Scientist: How does a nanobody grip a site where charged glutamates sit right beside greasy leucine, isoleucine and phenylalanine side chains? The target is a HigA family addiction module antitoxin from Enterococcus.

Target sequence: MANKNGYDIEMSYVVAPGETLKEVAEELGLSHKDLAERLGITPKTISKIVNGTAPITPETALKLERVLGISSNFWNQLELNYRENLTEARVLQGTYSK

Starting nanobody, numbered sequentially rather than by an antibody scheme: QWQLVESGGGLVQAGGSLRLSCTASGFTISNKIMGWYRQTAGNEREWVAFIYSSGRTDYADSVKGRFTISRDNAKNTVYLQMNSLKPEDTAVYYCATRARDPDDPDAVRSYWGQGTPVTVSS

Predicted structure:
Amino acid sequence: MANKNGYDIEMSYVVAPGETLKEVAEELGLSHKDLAERLGITPKTISKIVNGTAPITPETALKLERVLGISSNFWNQLELNYRENLTEARVLQGTYSK
Amino acid sequence: QWQLVESGGGLVQAGGSLRLSCTASGFTISNKIMGWYRQTAGNEREWVAFIYSSGRTDYADSVKGRFTISRDNAKNTVYLQMNSLKPEDTAVYYCATRARDPDDPDAVRSYWGQGTPVTVSS
Repeated sequence: MANKNGYDIEMSYVVAPGETLKEVAEELGLSHKDLAERLGITPKTISKIVNGTAPITPETALKLERVLGISSNFWNQLELNYRENLTEARVLQGTYSK
Repeated sequence: QWQLVESGGGLVQAGGSLRLSCTASGFTISNKIMGWYRQTAGNEREWVAFIYSSGRTDYADSVKGRFTISRDNAKNTVYLQMNSLKPEDTAVYYCATRARDPDDPDAVRSYWGQGTPVTVSS
């Protein structure tokens, strides 16, 4: 949990859904290229999701369910929780105007 | 062959605790994402928790702060510590993992235990 002293320590607890995607892909032995091919999206988009600069959209969550066997609801819940945690962390750190 | 066997389920009063175990045979859990799911009558199985090979964990919102997933790689066993149990936690609990199908590497296959029933009485 972030606190008002301005440290970024609590930001390490805000894990992007793409970190989970990376771990699932590693478990299954799928490279970013393999995953991109199966999902029908670019390897660049996979990399953006993994590093947290692009979200897992509901459309992508459905594709992940088909390809990885993990329900789209799981992916959507991770994304929602991530966005909520990011907003809370920004408020606690005193981020102004965005 | 890969097998998962759950144990530790039972009848417990609301507010109580149980610890579930899931022992794997035929494969090593250390490089797998291991999961717990639960199912009530007439419903689809609901994801409860994952533990990743890194040791990181994720929980469904309904169980955060009450349930803890852990693993002992030396015993090839995954645990679910369930505290502050509620009647809504009543379900059959399943341990699960996934792998690429050895006969079709483009497909992912899920492996499930037989389940262990948990009843939480009010």

Colleague: The structures and binding effects are all computed, not measured, and may be mistaken. At the start, the binder's Arg56 and Arg98 pair with target Glu23 and Glu27, while its Trp47 and Phe50 cover target Phe74.

Scientist: After asparagine 31 to threonine, tyrosine 52 to alanine and aspartate 106 to arginine, how well does it bind?

Colleague: Far less well, by prediction, with no reliable placement on the target. Asn31 only grazes the target, but Ala52 gives up a ring resting on target Thr20 and Glu23, and Arg106 reverses the charge that pairs with target Arg38. Either could be responsible.

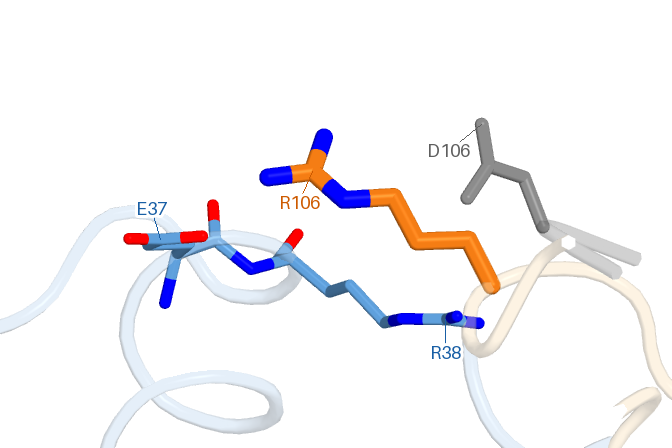
Aspartate 106 (old, gray) to arginine (new, orange), overlaid on the earlier pose beside target Glu37 and Arg38 (blue). The close-ups each come from a single predicted structure, whose polar contacts are dashed; some don't hold up in repeat predictions, and the text doesn't count them.

Scientist: Would lysine 32 to isoleucine with phenylalanine 50 to tryptophan count as affinity maturation?

Colleague: No, predicted affinity erodes sharply, and no convincing complex forms. Lys32 in CDR1 only brushes target Glu27, whereas Phe50 in CDR2 lies against target Ile70 and Phe74. Tryptophan may be too bulky there, though this trial cannot separate the substitutions.

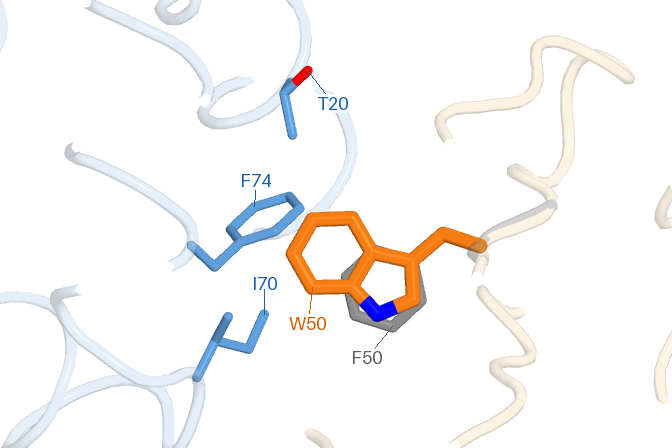
Phenylalanine 50 to tryptophan, overlaid on the earlier pose beside target Thr20, Ile70 and Phe74.

Scientist: Should I expect aspartate 58 to threonine to leave binding intact, or change it?

Colleague: Expect a large change for the better. In CDR2, Asp58 skims target Thr20 and Leu78, and Thr58 skims Phe74, so direct contact explains little. Removing a charge beside nonpolar surface may help. Elsewhere, binder Lys32 gains a salt bridge to target Glu27, and Arg98 a hydrogen bond to the target's Leu68 backbone. This becomes the template, the design on which substitutions are made.

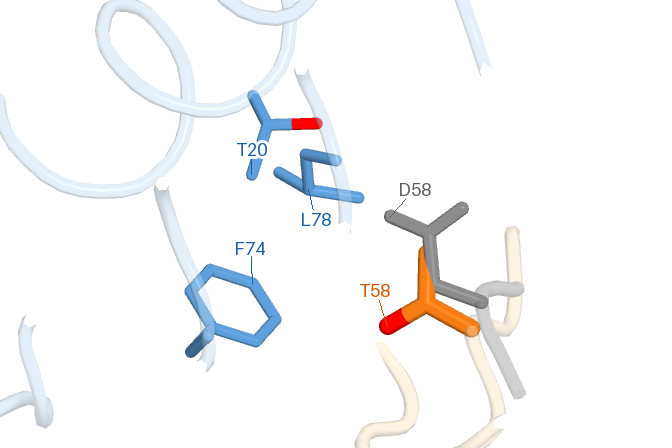
Aspartate 58 to threonine, with target Thr20, Phe74 and Leu78.

Scientist: How well does it bind after phenylalanine 50 to tyrosine, serine 53 to aspartate and arginine 98 to alanine?

Colleague: Less well than the template, in a different predicted orientation. Positions 50 and 98 both leave target Ile70: Tyr50 meets target Ile9, and Ala98 meets Glu88, Val91 and Leu92. Position 53, previously without a steady partner, hydrogen-bonds to target Val15 and Asn85.

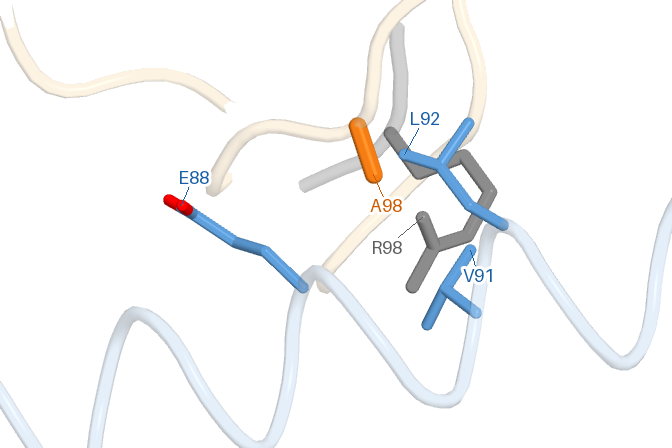
Arginine 98 to alanine, with the old binder overlaid on the new pose near target Glu88, Val91 and Leu92.

Scientist: Does tyrosine 52 to leucine with valine 108 to isoleucine mature affinity?

Colleague: No, modelled affinity falls. Leu52 keeps target Glu23 but loses Thr20, which also loses its hydrogen bond from binder Arg56. In CDR3, Ile108 rests on target Leu28 just as valine does.

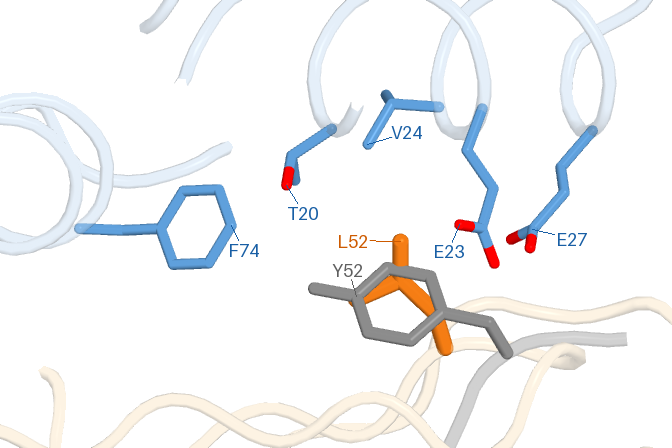
Tyrosine 52 to leucine, with target Thr20, Glu23 and Glu27.

Scientist: Would tyrosine 52 to leucine alone leave binding intact?

Colleague: It is predicted to make binding far worse, with no dependable bound structure. In this template, the ring's packing against target Thr20 and Glu23 seems hard to replace.

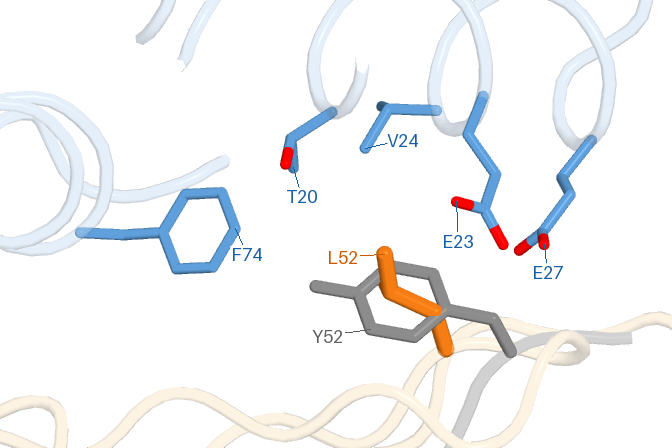
Tyrosine 52 to leucine, near target Thr20, Glu23, Val24 and Phe74.

Scientist: After arginine 56 to tryptophan, how does it bind?

Colleague: Much less well, the prediction says, and it finds no settled position. Arg56 in CDR2 hydrogen-bonds to target Thr20 and forms a salt bridge with Glu23. Tryptophan cannot supply that charge.

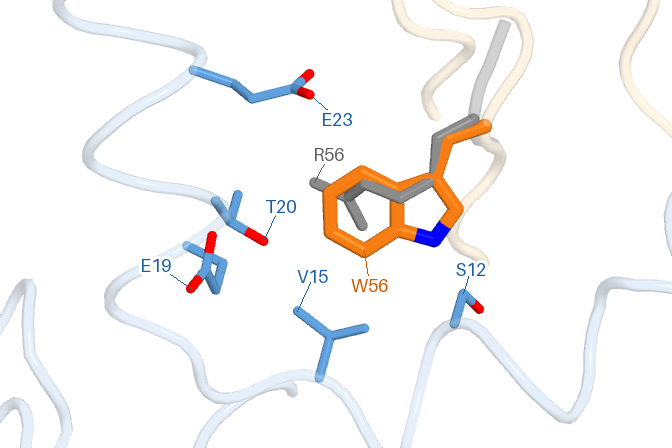
Arginine 56 to tryptophan, with target Val15, Glu19, Thr20 and Glu23.

Scientist: Is phenylalanine 50 to valine affinity-maturing?

Colleague: No, computed affinity drops steeply, without a credible complex. Short, branched valine probably cannot reach the target's Ile70 and Phe74 as phenylalanine does.

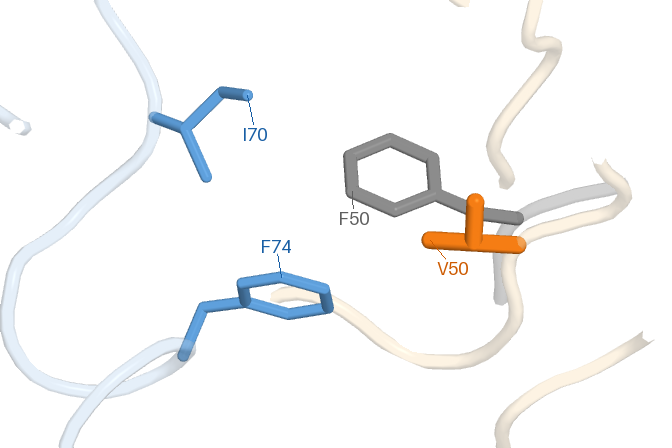
Phenylalanine 50 to valine, with target Ile70 and Phe74.

Scientist: Do arginine 56 to aspartate, arginine 100 to phenylalanine and proline 105 to tryptophan together change binding?

Colleague: They are expected to change it greatly for the worse, leaving the placement uncertain. Asp56 would face target Glu23 with a like charge. In CDR3, the substitutions also put at risk Arg100's packing on target Leu28 and Leu30, and Pro105's backbone hydrogen bond to target Arg38.

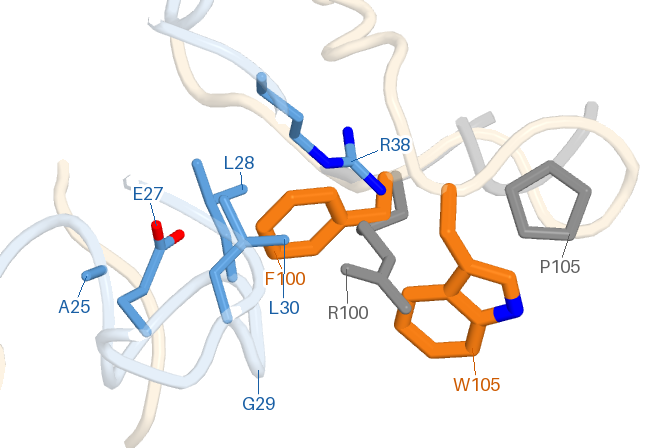
Arginine 100 to phenylalanine and proline 105 to tryptophan, overlaid on the earlier pose near target Leu28, Leu30 and Arg38.

Scientist: How well does it bind with arginine 56 to histidine and aspartate 106 to tryptophan?

Colleague: Far less well, by prediction, with no trustworthy pose. Histidine is shorter and mostly neutral, and tryptophan is uncharged, so the salt bridges to target Glu23 and Arg38 are presumably lost.

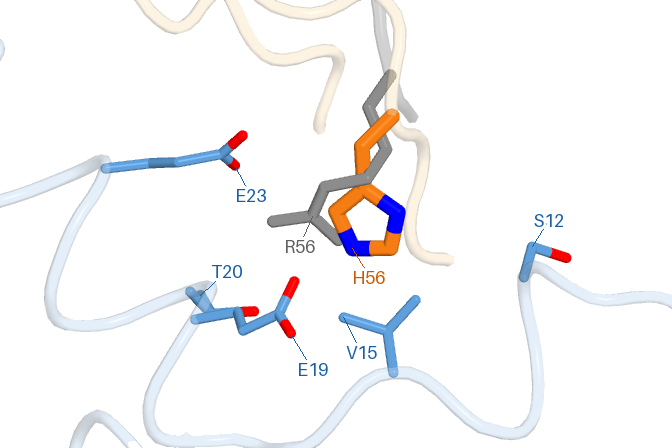
Arginine 56 to histidine, with target Val15, Glu19, Thr20 and Glu23.

Scientist: Would arginine 98 to glutamine with valine 108 to isoleucine mature affinity?

Colleague: No, predicted affinity stays flat, and the template stands. Gln98 in CDR3 keeps target Ile70 and trades a hydrogen bond to Leu68 for packing on Gly69. Ile108 reaches beyond target Leu28 to Leu30 and Leu68. That may be offset by the loss of binder Lys32's salt bridge and Arg100's packing.

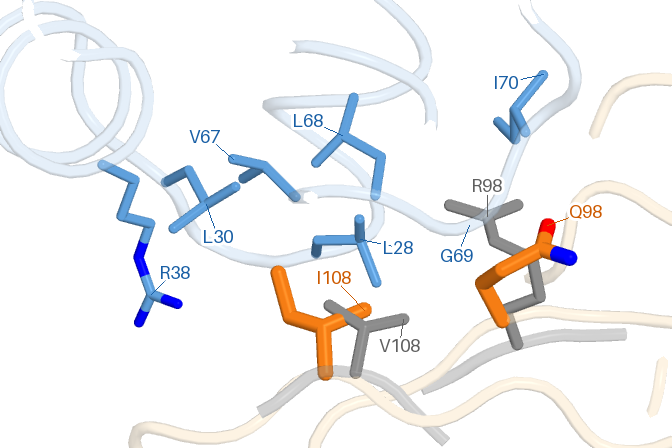
Arginine 98 to glutamine and valine 108 to isoleucine, with target Leu28, Leu30, Leu68, Gly69 and Ile70.

Scientist: Should arginine 98 to tyrosine leave binding intact?

Colleague: Expect a change for the worse. Tyrosine lies on target Gly69 and Ile70 without arginine's hydrogen bond to Leu68. Binder Lys32 and Pro105 lose their links to target Glu27 and Arg38, and new hydrogen bonds to Glu27 apparently fail to compensate.

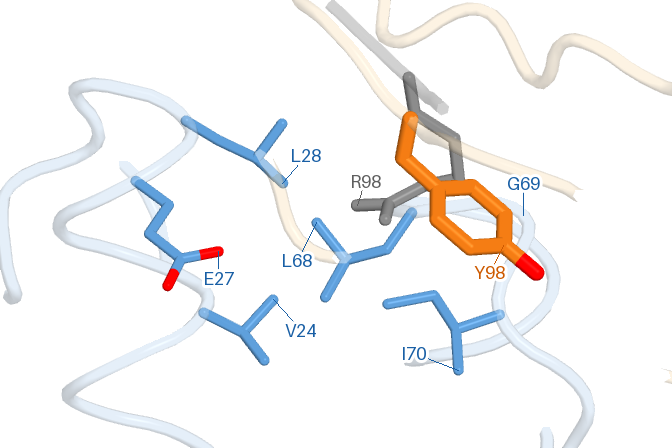
Arginine 98 to tyrosine, with target Glu27, Leu68, Gly69 and Ile70.

Scientist: After tyrosine 52 to leucine, arginine 98 to glutamine and valine 108 to isoleucine together, how does it bind?

Colleague: Better than before, by prediction, and this becomes the template. Leu52 holds target Thr20 and Glu23 as tyrosine does, position 98 shifts its hydrogen bond from the target's Leu68 backbone to Gly69, and Ile108 adds packing on target Leu68. Binder framework residues Tyr37 and Trp47 also gain target Ser71. Leu52 hurts alone yet helps alongside this otherwise neutral pair, perhaps because the binder seats differently.

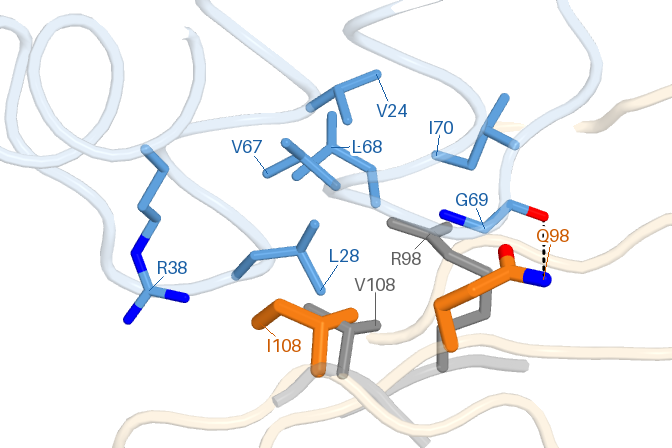
Arginine 98 to glutamine and valine 108 to isoleucine, near target Leu28, Leu68, Gly69 and Ile70.

Scientist: Is threonine 58 to phenylalanine with isoleucine 108 to valine a maturing change?

Colleague: No, it erodes predicted affinity. Thr58 now nestles against target Phe74, Gln77 and Leu78, and phenylalanine loses Gln77. Val108 keeps isoleucine's partners, but binder Tyr37 and Lys64 lose hydrogen bonds to target Ser71 and Asn81. Neither substitution can be blamed alone.

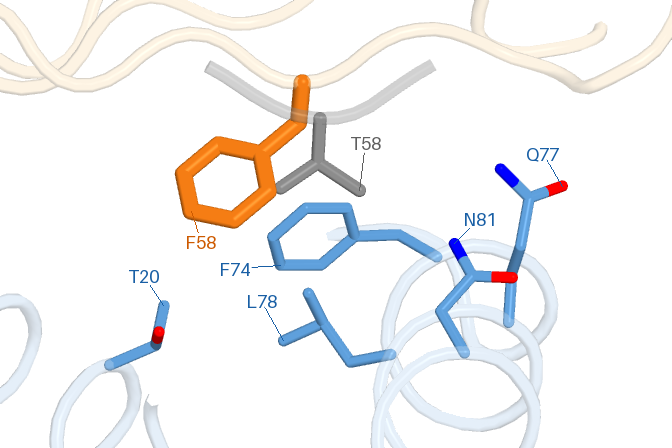
Threonine 58 to phenylalanine, with target Phe74, Gln77, Leu78 and Asn81.

Scientist: Would phenylalanine 50 to methionine with serine 53 to arginine preserve binding, or change it?

Colleague: The predicted change is for the better, and both enter the template. Met50 keeps target Phe74 while releasing Ile70. Ser53's hydrogen bonds to target Glu27 give way to Arg53's packing there and a backbone hydrogen bond to target Glu23. Positive charge plausibly suits this acidic helix, where binder Lys32 also regains its salt bridge.

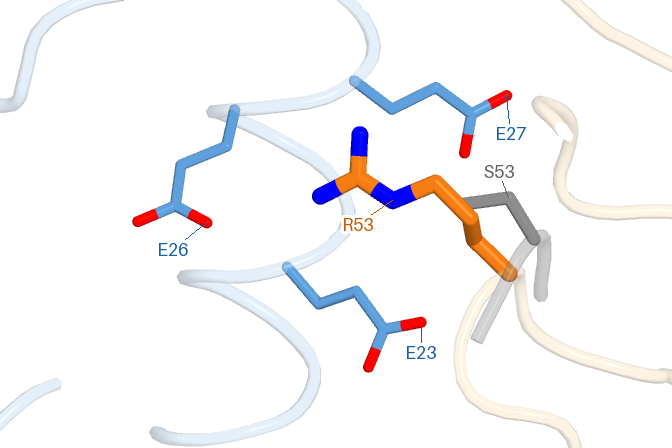
Serine 53 to arginine, with target Glu23, Glu26 and Glu27.

Scientist: How well does it bind after reverting methionine 50 to phenylalanine?

Colleague: Less well in the prediction, which supports methionine in its own right. The contacts don't explain it: phenylalanine regains target Ile70, and binder Gln98 gains a hydrogen bond to target Gly69.

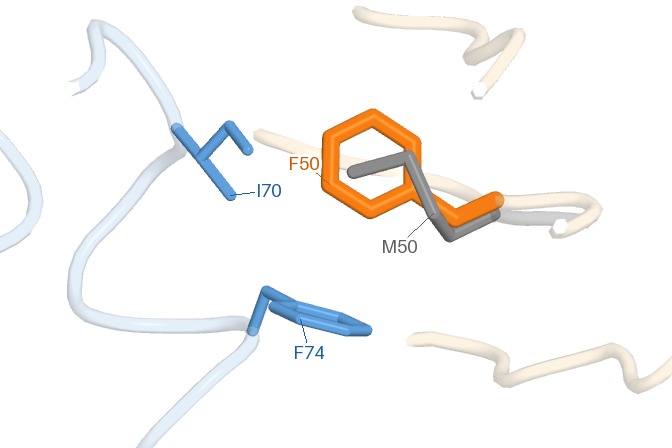
Methionine 50 to phenylalanine, with target Ile70 and Phe74.

Scientist: Does isoleucine 33 to proline mature affinity?

Colleague: No, modelled affinity erodes badly. Ile33 in CDR1 touches target Ile70 and hydrogen-bonds through its backbone to Glu27. Proline still touches Glu27 but loses Ile70 and that bond, the latter probably because it has no amide hydrogen.

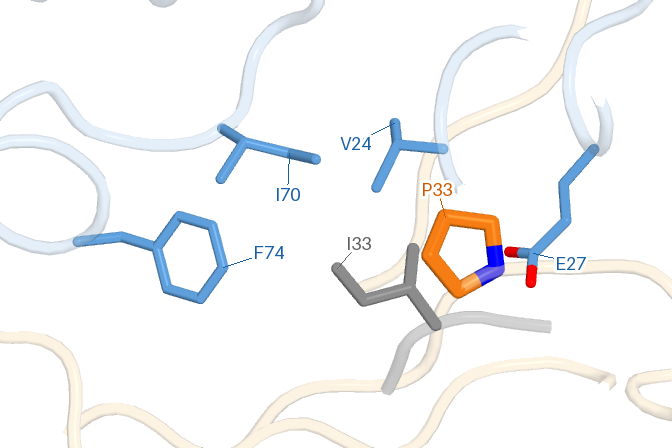
Isoleucine 33 to proline, with target Val24, Glu27 and Ile70.

Scientist: Should I expect arginine 53 to tyrosine with alanine 99 to aspartate to alter binding?

Colleague: Yes, expect it to worsen. Tyr53 only grazes target Glu23, giving up arginine's hold. In CDR3, Ala99 brushes target Leu28, whereas Asp99 brings negative charge near Glu27. Binder Ile33 also loses target Glu27 and Ile70. Repulsion and lost contact may both contribute.

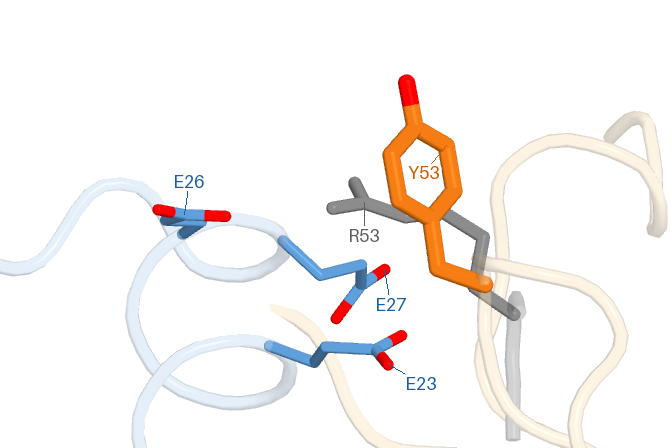
Arginine 53 to tyrosine, with target Glu23, Glu26 and Glu27.

Scientist: After arginine 100 to serine, how well does it bind?

Colleague: Far less well, by prediction. Arg100 hydrogen-bonds to the target backbone at Leu28 and Gly29, while serine reaches only Leu28, and some packing elsewhere is lost. Arginine's reach seems to outweigh its closeness to the positive target Arg38.

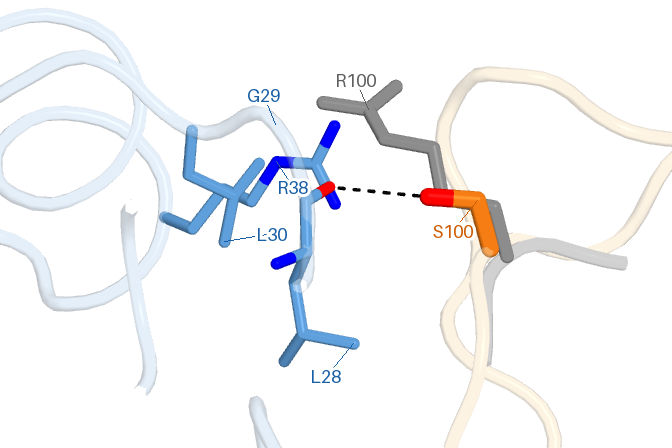
Arginine 100 to serine, with target Leu28, Gly29 and Arg38.

Scientist: Which design comes out best overall?

Colleague: The current template, with Met50, Leu52, Arg53, Thr58, Gln98 and Ile108. It is predicted to bind far better than the start, with a confidently modelled interface.

Final sequence: QWQLVESGGGLVQAGGSLRLSCTASGFTISNKIMGWYRQTAGNEREWVAMILRSGRTTYADSVKGRFTISRDNAKNTVYLQMNSLKPEDTAVYYCATQARDPDDPDAIRSYWGQGTPVTVSS

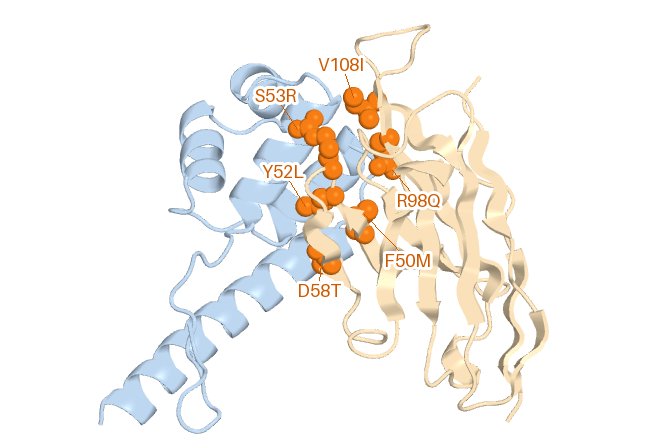
The whole final complex, with the target pale blue, the binder pale orange and side chains that differ from the start as orange spheres.

Scientist: So what does this target want from a binder?

Colleague: Along the target's Glu23 and Glu27, the predictions favor positive binder residues, most clearly Arg56, accompanied by Lys32 and Arg53, plus the backbone hydrogen bond from Ile33. Around target Phe74, they favor flexible, nonpolar Met50 and small, neutral Thr58, alongside the retained Trp47. In CDR3, they favor a long Arg100 reaching the target backbone, while Asp106 stays by target Arg38, although its contribution is never isolated. Binder Leu52, Gln98 and Ile108 are favored as a set.

On the binder, the predictions argue against Leu52 without those partners, proline at 33, valine at 50, tyrosine at 98, serine at 100 and losing the charge at 56. More tentatively, they discourage extra bulk at 50 or 58, and acidic side chains facing the target's glutamates.